Substitutions in a minibinder designed against a bacterial GTP cyclohydrolase

The target is a bacterial GTP cyclohydrolase, with the sequence MFLIELTYIRDLAYIDSLLRAHNAFLQQHYDAGHFLFSGRKVPREGGLIVANFSSLQAAHEAIQQDPFYQYGAAEYRFIEFAPTRVHPDAQQQFEHVVNNN

The starting design is a 94-residue minibinder, with the sequence SKLSPKERRKKRLREVAEKLLILLSKAADEEAKTPEQKKEADRVYMEQLPLILKLGKVQISEEEAKKELKEMEAIVSEAMPQAKAQLKKIIAAV

Here is the predicted structure of the unmutated complex.
Amino acid sequence: MFLIELTYIRDLAYIDSLLRAHNAFLQQHYDAGHFLFSGRKVPREGGLIVANFSSLQAAHEAIQQDPFYQYGAAEYRFIEFAPTRVHPDAQQQFEHVVNNN
Amino acid sequence: SKLSPKERRKKRLREVAEKLLILLSKAADEEAKTPEQKKEADRVYMEQLPLILKLGKVQISEEEAKKELKEMEAIVSEAMPQAKAQLKKIIAAV
């Protein structure tokens, strides 16, 4: 699993002009089962994506399709992690990526 | 700044690309009064992004840029009439 951190390097007016395209990119990867959840940082300085990719290379290749990457609007940091726990209320949704014990 | 003619052209095209992107996004939001209009505005916005990317990265000749931008002007002006005047102004800088 990967936590993908986006940090905006352009002003918010520019970020907003790309949101329609960025949201289409996100939806493609949600439909493919790669993205599990995502959201904006608070304060709005970037975003976070929780993603299921087979390798760091696969995660990097997917990010090259992001309009924020293609238009130089954000920088990206990738953190690989192995999920071992999930809240019981979300167990069914995440059981395929969690290794309990 | 002592930019060369080629460097000045690159800066101009990047500024045009940014203005086009902002205009298309705002125009698509303003034209989207019904679900059908929203769908068409989204489609036209997404269709024009590859040209805008090429302009911003200066991956297109001046001759091809002028040709492609004339076609964009026609498509966007029909789909998003409120953007027509500003679109003509931005394209004229190319």
């Amino acid at each position: 699993m990967f936590l993908i951190e986006l940090t905006y390097i352009r002003d918010l007016a520019y970020i907003d002009s790309l949101l329609r395209a960025h949201n289409a990119f996100l939806q493609q990867h949600y439909d493919a089962g790669h993205f599990l959840f995502s959201g904006r940082k608070v304060p709005r300085e970037g975003g976070l994506i929780v993603a299921n990719f087979s390798s760091l290379q696969a995660a990097h290749e997917a990010i090259q399709q992001d309009p924020f990457y293609q238009y130089g609007a954000a920088e990206y940091r990738f953190i690989e992690f192995a999920p071992t726990r999930v809240h019981p209320d979300a167990q069914q949704q995440f059981e395929h990526v969690v290794n309990n014990n | 700044s002592k930019l060369s003619p080629k460097e000045r052209r690159k800066k101009r095209l990047r500024e045009v690309a940014e203005k086009l992107l902002i205009l298309l996004s705002k125009a698509a939001d303003e034209e989207a009064k019904t679900p059908e209009q929203k769908k068409e505005a989204d489609r036209v916005y997404m269709e024009q992004l590859p040209l805008i990317l090429k302009l911003g990265k200066v991956q297109i000749s001046e001759e091809e840029a002028k040709k492609e931008l004339k076609e964009m002007e026609a498509i966007v002006s029909e789909a998003m009439p409120q953007a027509k005047a500003q679109l003509k102004k931005i394209i004229a800088a190319v």

Every structure and binding effect described here is a computational prediction, not a measurement.

With A28R/M46Y in place, the binder is predicted to bind the target much more loosely than the starting design does. Binder A28, on helix 1, originally grazes target R20, and M46, on helix 2, packs against target A21 and A24. The variant has no reliable bound structure. An arginine beside R20 may be repelled, and a tyrosine may be too bulky against the alanines, but the effects cannot be separated. Neither substitution is kept.

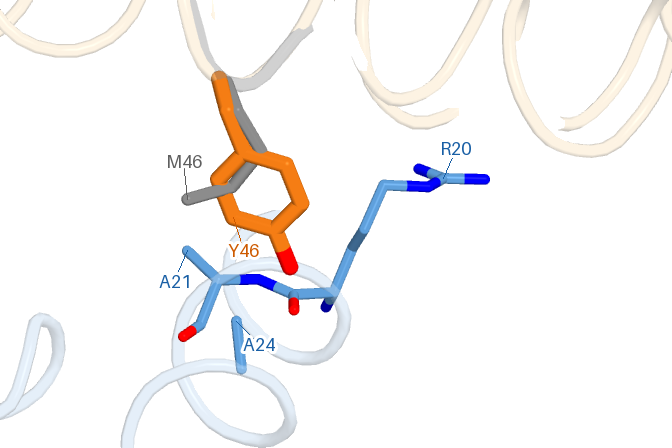
M46Y near target R20, A21 and A24, with the variant laid onto the earlier design's pose, the old side chain gray, the new one orange and target residues blue. Only one of the repeated predictions is pictured each time, with dashes for its possible hydrogen bonds; the discussion ignores those that don't recur across predictions.

I22K/I52F likely disfavors complex formation strongly. Both binder isoleucines make only marginal contact, I22 on helix 1 with target S17 and I52 on helix 2 with target Y71. The variant cannot be placed on the target with confidence, and such light contacts do little to explain why. The starting design remains the best design so far.

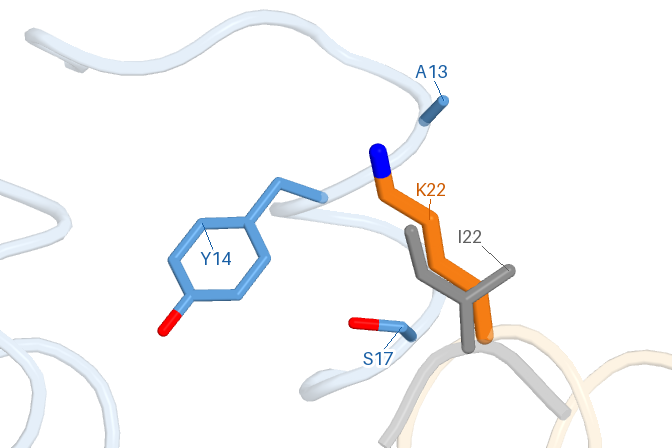
I22K near target A13, Y14 and S17.

For K38E/G56V, both on helix 2, the computed verdict is beneficial. Binder G56 has no lasting target contact, whereas V56 packs against target Y71, and binder A28 now packs against target R20. Position 38 makes no steady contact as either lysine or glutamate. Added nonpolar surface against the tyrosine ring is a plausible source of the gain, although the charge reversal may also contribute. Both substitutions are carried forward.

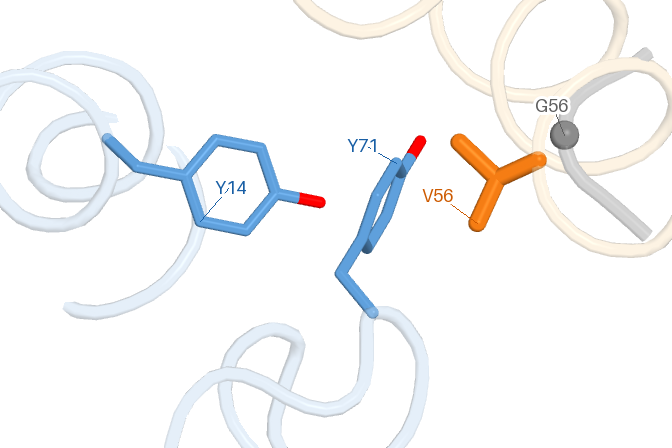
G56V near target Y14 and Y71.

Once E18Q/L21Y is introduced into helix 1, the binder is expected to bind much more loosely than the best design so far. Binder E18 forms a salt bridge with target R10 and packs on target Y14, while L21 nestles among target Y14, S17, L18 and Y71. No dependable complex emerges for the variant. The lost charge or the crowding of a large ring into the leucine's site could be responsible, and the pair is dropped.

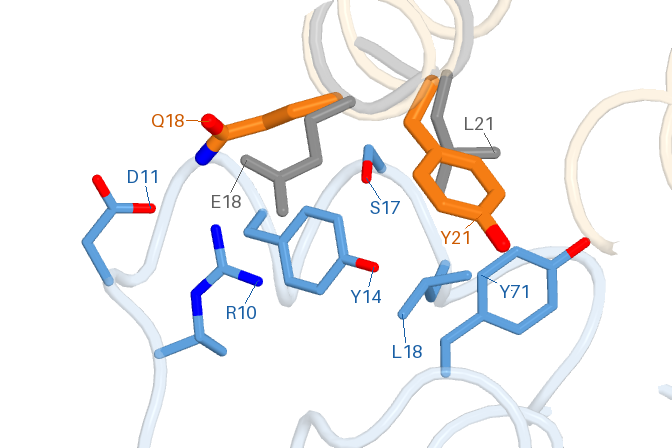
L21Y and E18Q near target R10, D11, Y14, S17, L18 and Y71, with the variant laid onto the earlier design's pose.

S25N/L53M likely leaves complex formation about unchanged. On binder helix 1, N25 retains the serine's packing on target S17 and adds a hydrogen bond to target R20. On helix 2, M53 packs on target Q70 and Y71, as the leucine does. Binder I52 gains packing on target Y71, while L21 loses it on target S17. Both replacements preserve the character of the original side chain, which may explain the tolerance, but neither is carried forward.

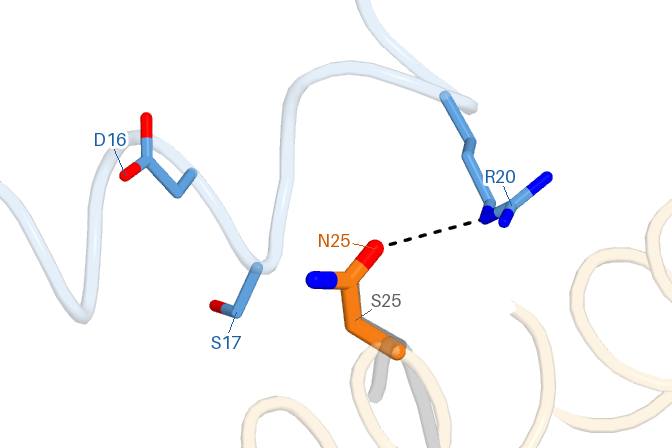
S25N near target D16, S17 and R20.

The predicted effect of D29K/L49K is strongly detrimental. Binder D29, on helix 1, forms a salt bridge with target R20, and L49, on helix 2, makes a backbone hydrogen bond with target Y71. The variant's binding mode is unresolved. Lysine at 29 would turn attraction to R20 into repulsion, and lysine at 49 may bring an unpaired charge into the interface. Both are discarded.

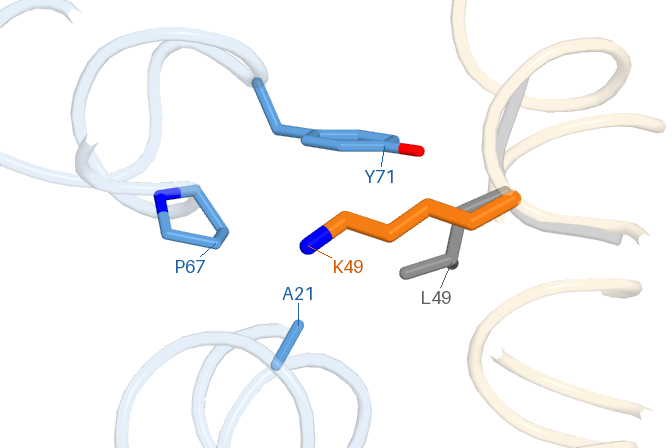
L49K near target A21, P67 and Y71, with the variant laid onto the earlier design's pose.

With E18Q/E62D, the binder is predicted to bind more tightly. Q18 replaces the salt bridge to target R10 with a hydrogen bond and still packs on target Y14. Binder position 62, on helix 3, has no steady target contact before or after. Binder S25 gains a backbone hydrogen bond with target R20 and I52 packs on target Y71, while L21 loses its packing on target S17 and A28 on target R20.

These shifts do not single out a cause. They suggest that the salt bridge to R10 is dispensable, and that L21Y was the likelier liability in E18Q/L21Y. E18Q/E62D joins K38E/G56V in the best design so far.

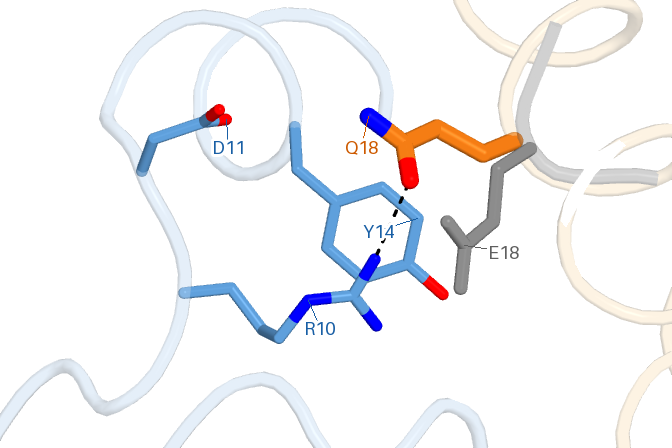
E18Q near target R10, D11 and Y14.

S25D/M46E is expected to disfavor complex formation markedly. Binder S25 packs on target S17 and has a backbone hydrogen bond with target R20, and M46 packs on target A21. The variant yields no trustworthy complex. Since the similarly sized asparagine was tolerated at 25, charge is a plausible problem: aspartate would lie near target D16, and glutamate at 46 would face a nonpolar surface. The pair is not retained.

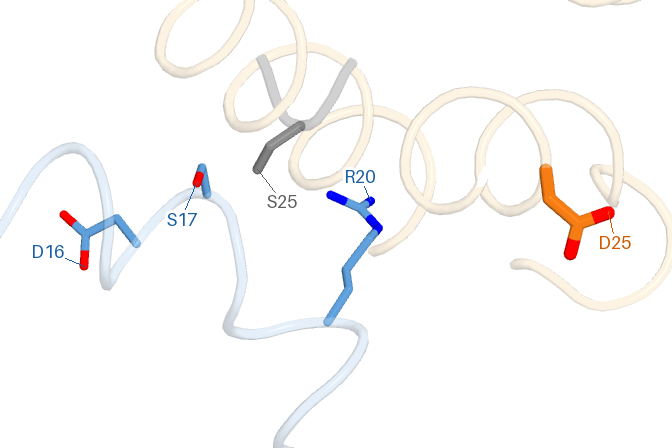
S25D near target D16, S17 and R20, with the variant laid onto the earlier design's pose.

For Y45V/V56W, the computed verdict is strongly detrimental. Binder Y45, on helix 2, hydrogen bonds to the backbone of target S17 and packs on target R20, while V56 packs on target Y71. The variant's position on the target is uncertain. Valine has neither the reach nor the hydroxyl of tyrosine, and tryptophan may be too large at 56. The best design so far is unchanged.

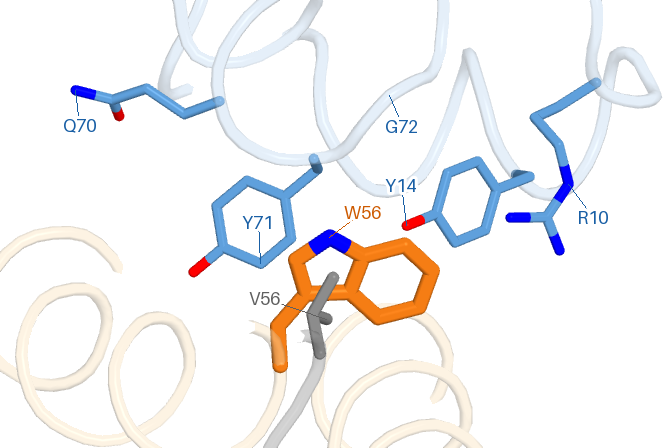
V56W near target R10, Y14, Q70, Y71 and G72.

Once D42E/Y45A is made, predicted binding is much looser. Binder D42, on helix 2, forms a salt bridge with target R20, which Y45 also packs against. No convincing bound structure is obtained. Alanine removes the ring and the hydroxyl that can bond to the target S17 backbone, while glutamate keeps the charge at 42 but extends its reach. Either could disturb the arrangement around R20, and neither is kept.

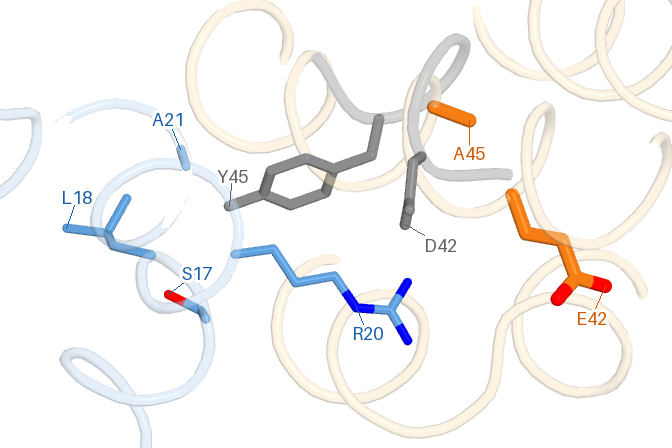
Y45A and D42E near target S17, L18, R20 and A21.

I52V/L53F likely disfavors complex formation by a wide margin. Binder I52 packs on target Y71, and L53 packs on target Q70 and Y71 and makes a backbone hydrogen bond with the latter. The variant has no well-defined binding mode. Valine may fall short of the ring, and phenylalanine may fit poorly where the flexible methionine was tolerated. Both original residues stay.

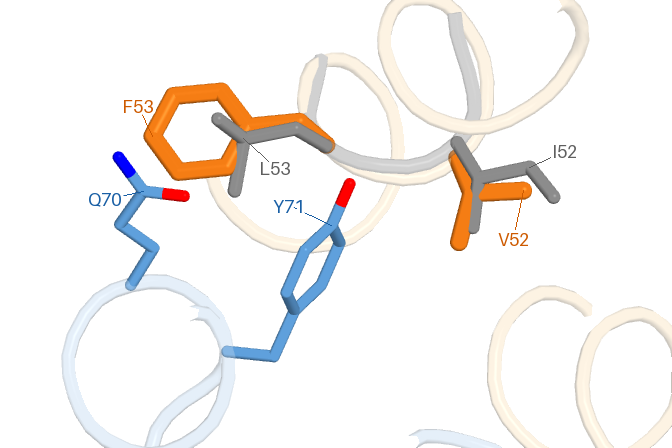
L53F and I52V near target Q70 and Y71.

The modelled effect of Y45W/L53F is strongly detrimental. The contacts at stake are those of binder Y45 with target S17 and R20, and of L53 with target Q70 and Y71; the variant's own cannot be assigned reliably. Tryptophan is aromatic but bulkier than tyrosine and lacks its hydroxyl. Because L53F also appears in the preceding variant, it may account for both losses. The pair is set aside.

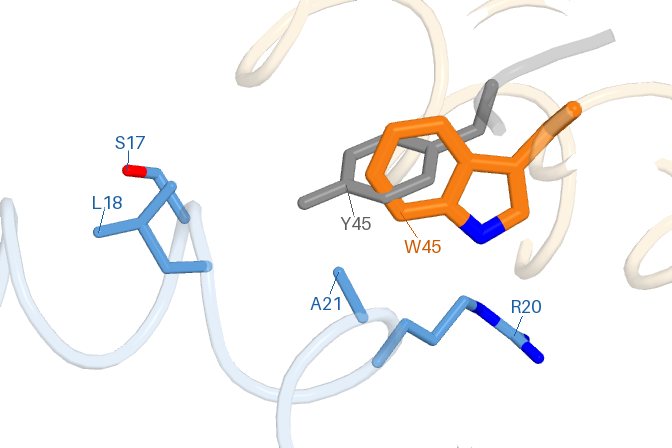
Y45W near target S17, L18, R20 and A21.

With I22F/M46V, the binder is expected to bind much more loosely. Binder F22 extends the isoleucine's packing on target S17 to target A13, but V46 loses the methionine's steady contact with target A21. Binder A28 regains packing on target R20, while the hydrogen bonds of Q18 with target R10 and S25 with target R20 disappear. Valine may be too short at 46 and is a poorer helix former, though F22 could also be shifting helix 1. Neither is carried forward.

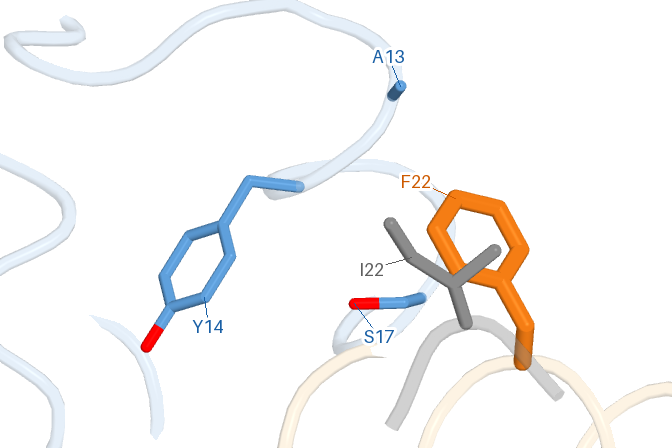
I22F near target A13, Y14 and S17.

A28V/I52P likely disfavors complex formation strongly. Binder A28 only brushes target R20, whereas I52 packs on target Y71. The variant does not settle into a credible complex. Proline lacks a backbone NH and may distort helix 2 where it meets Y71, although added bulk at 28 cannot be ruled out as a cause. Both are dropped.

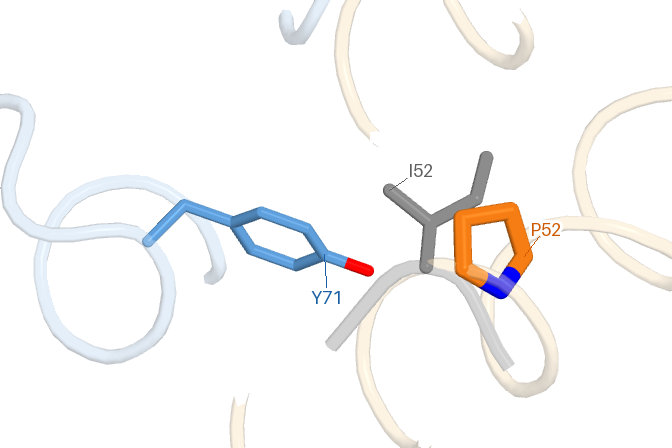
I52P near target Y71, with the variant laid onto the earlier design's pose.

For L49F/L53I, the predicted verdict is strongly detrimental. Both binder leucines make backbone hydrogen bonds with target Y71, and L53 also packs on target Q70 and Y71. The bound structure of the variant is uncertain. Both replacements are nonpolar, so shape is the likelier issue: a rigid ring at 49 or branching close to the backbone at 53 may prevent a close approach. The leucines are retained.

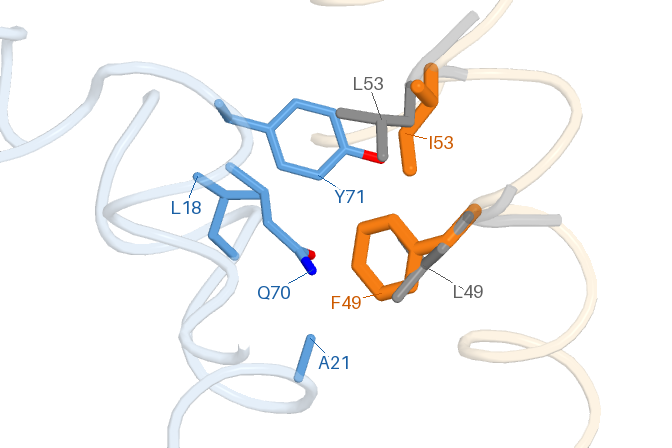
L49F and L53I near target L18, A21, Q70 and Y71.

Once D29E/D42E is introduced, the binder is predicted to bind much more loosely. Each binder aspartate forms a salt bridge with target R20, whereas each glutamate makes only glancing contact with it. Charge is conserved, so the extra methylene probably misplaces the carboxylates. The result does not show which position matters more, and both aspartates stay.

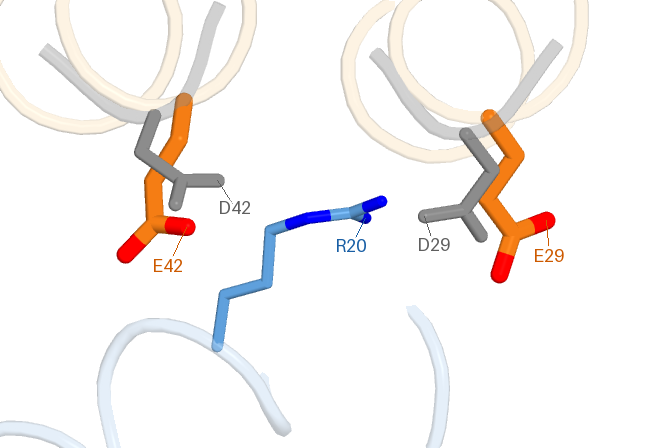
D29E and D42E near target R20.

Y45V/M46W is expected to disfavor complex formation heavily. It replaces neighboring binder residues, Y45 against target S17 and R20 and M46 against target A21, and leaves no reliable model of the complex. The result is consistent with the other losses at these positions and suggests a need for tyrosine at 45, methionine at 46, or both. The best design so far stands.

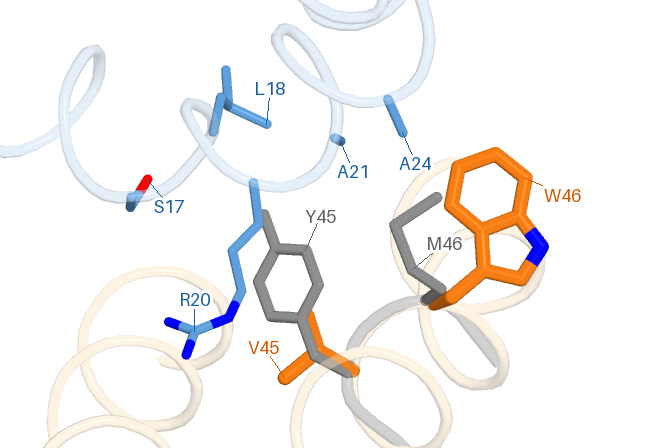
Y45V and M46W near target S17, L18, R20, A21 and A24, with the variant laid onto the earlier design's pose.

The computed effect of L49Q/M80F is beneficial. Binder L49 meets target Y71 through a backbone hydrogen bond, whereas Q49 hydrogen bonds to it through the side chain. Binder position 80, in a loop, has no lasting target contact as either residue. Binder A28 gains packing on target R20 and M46 on target A24, while S25 loses its backbone hydrogen bond with R20.

A neutral, flexible amide may suit the polar edge of Y71 better than the lysine or phenylalanine tried earlier, though an indirect effect of F80 is also possible. Both substitutions enter the best design so far.

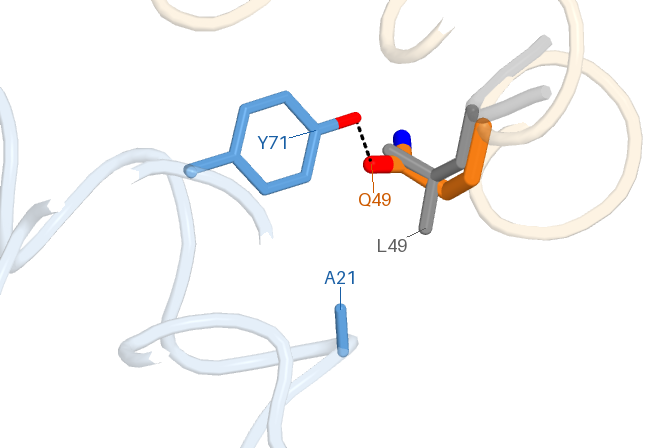
L49Q near target A21 and Y71.

With M46R/V56F, predicted binding is looser. Binder M46 packs on target A21 and A24, but R46 only skims A24. F56 packs on target Y71, as the valine does. Binder L53 regains a backbone hydrogen bond with Y71, while Q49 loses its hydrogen bond to that residue and L21 its packing on target Y14. Arginine probably suits the alanine surface poorly, and the larger ring at 56 may disturb the contacts around Y71. Neither is kept.

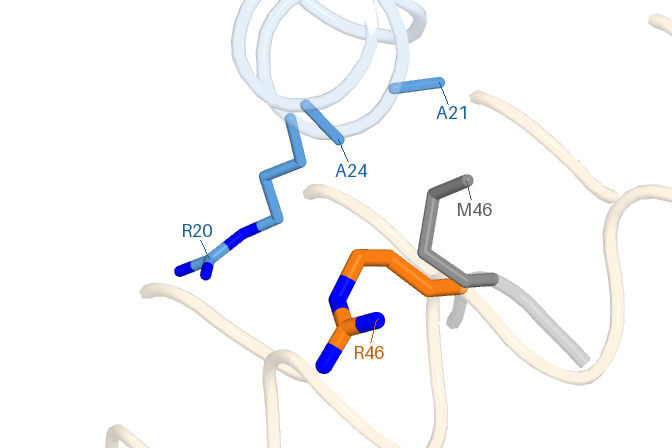
M46R near target R20, A21 and A24.

The best design overall carries E18Q/K38E/L49Q/G56V/E62D/M80F. It is predicted to bind far better than the starting design, and its interface is modelled with confidence. In this final model, binder E38 also forms a salt bridge with target R20, and Q18 packs on target Y14 without the hydrogen bond to R10.

Its sequence is SKLSPKERRKKRLREVAQKLLILLSKAADEEAKTPEQEKEADRVYMEQQPLILKLVKVQISDEEAKKELKEMEAIVSEAFPQAKAQLKKIIAAV

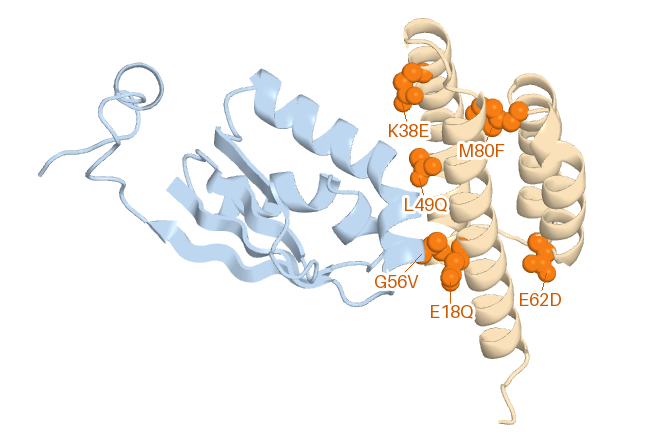
The whole final complex, with the target pale blue, the binder pale orange and the side chains that differ from the start as orange spheres.

The predictions favor a binder whose first two helices engage target R20 and Y71 and the helical surface between them. Target R20 is best served by aspartates at binder positions 29 and 42, joined by glutamate at 38, with alanine at 28 and tyrosine at 45 packing against it. That tyrosine also hydrogen bonds to the target S17 backbone. Around target Y71, the favored side chains are medium-sized and nonpolar, namely binder L21, I52, L53 and V56, with a neutral hydrogen-bonding glutamine at 49. Binder M46 covers target A21 and A24, Q18 lies against target Y14, and a small neutral polar residue at 25 meets target S17.

The predictions argue against positive charge beside target R20, lengthening both binder aspartates, proline within helix 2, and replacing binder Y45 or M46. Variants that add aromatic bulk at the interface also fare worse. Because the substitutions all come in pairs, these preferences are inferences from combinations, and none is established for a single position alone.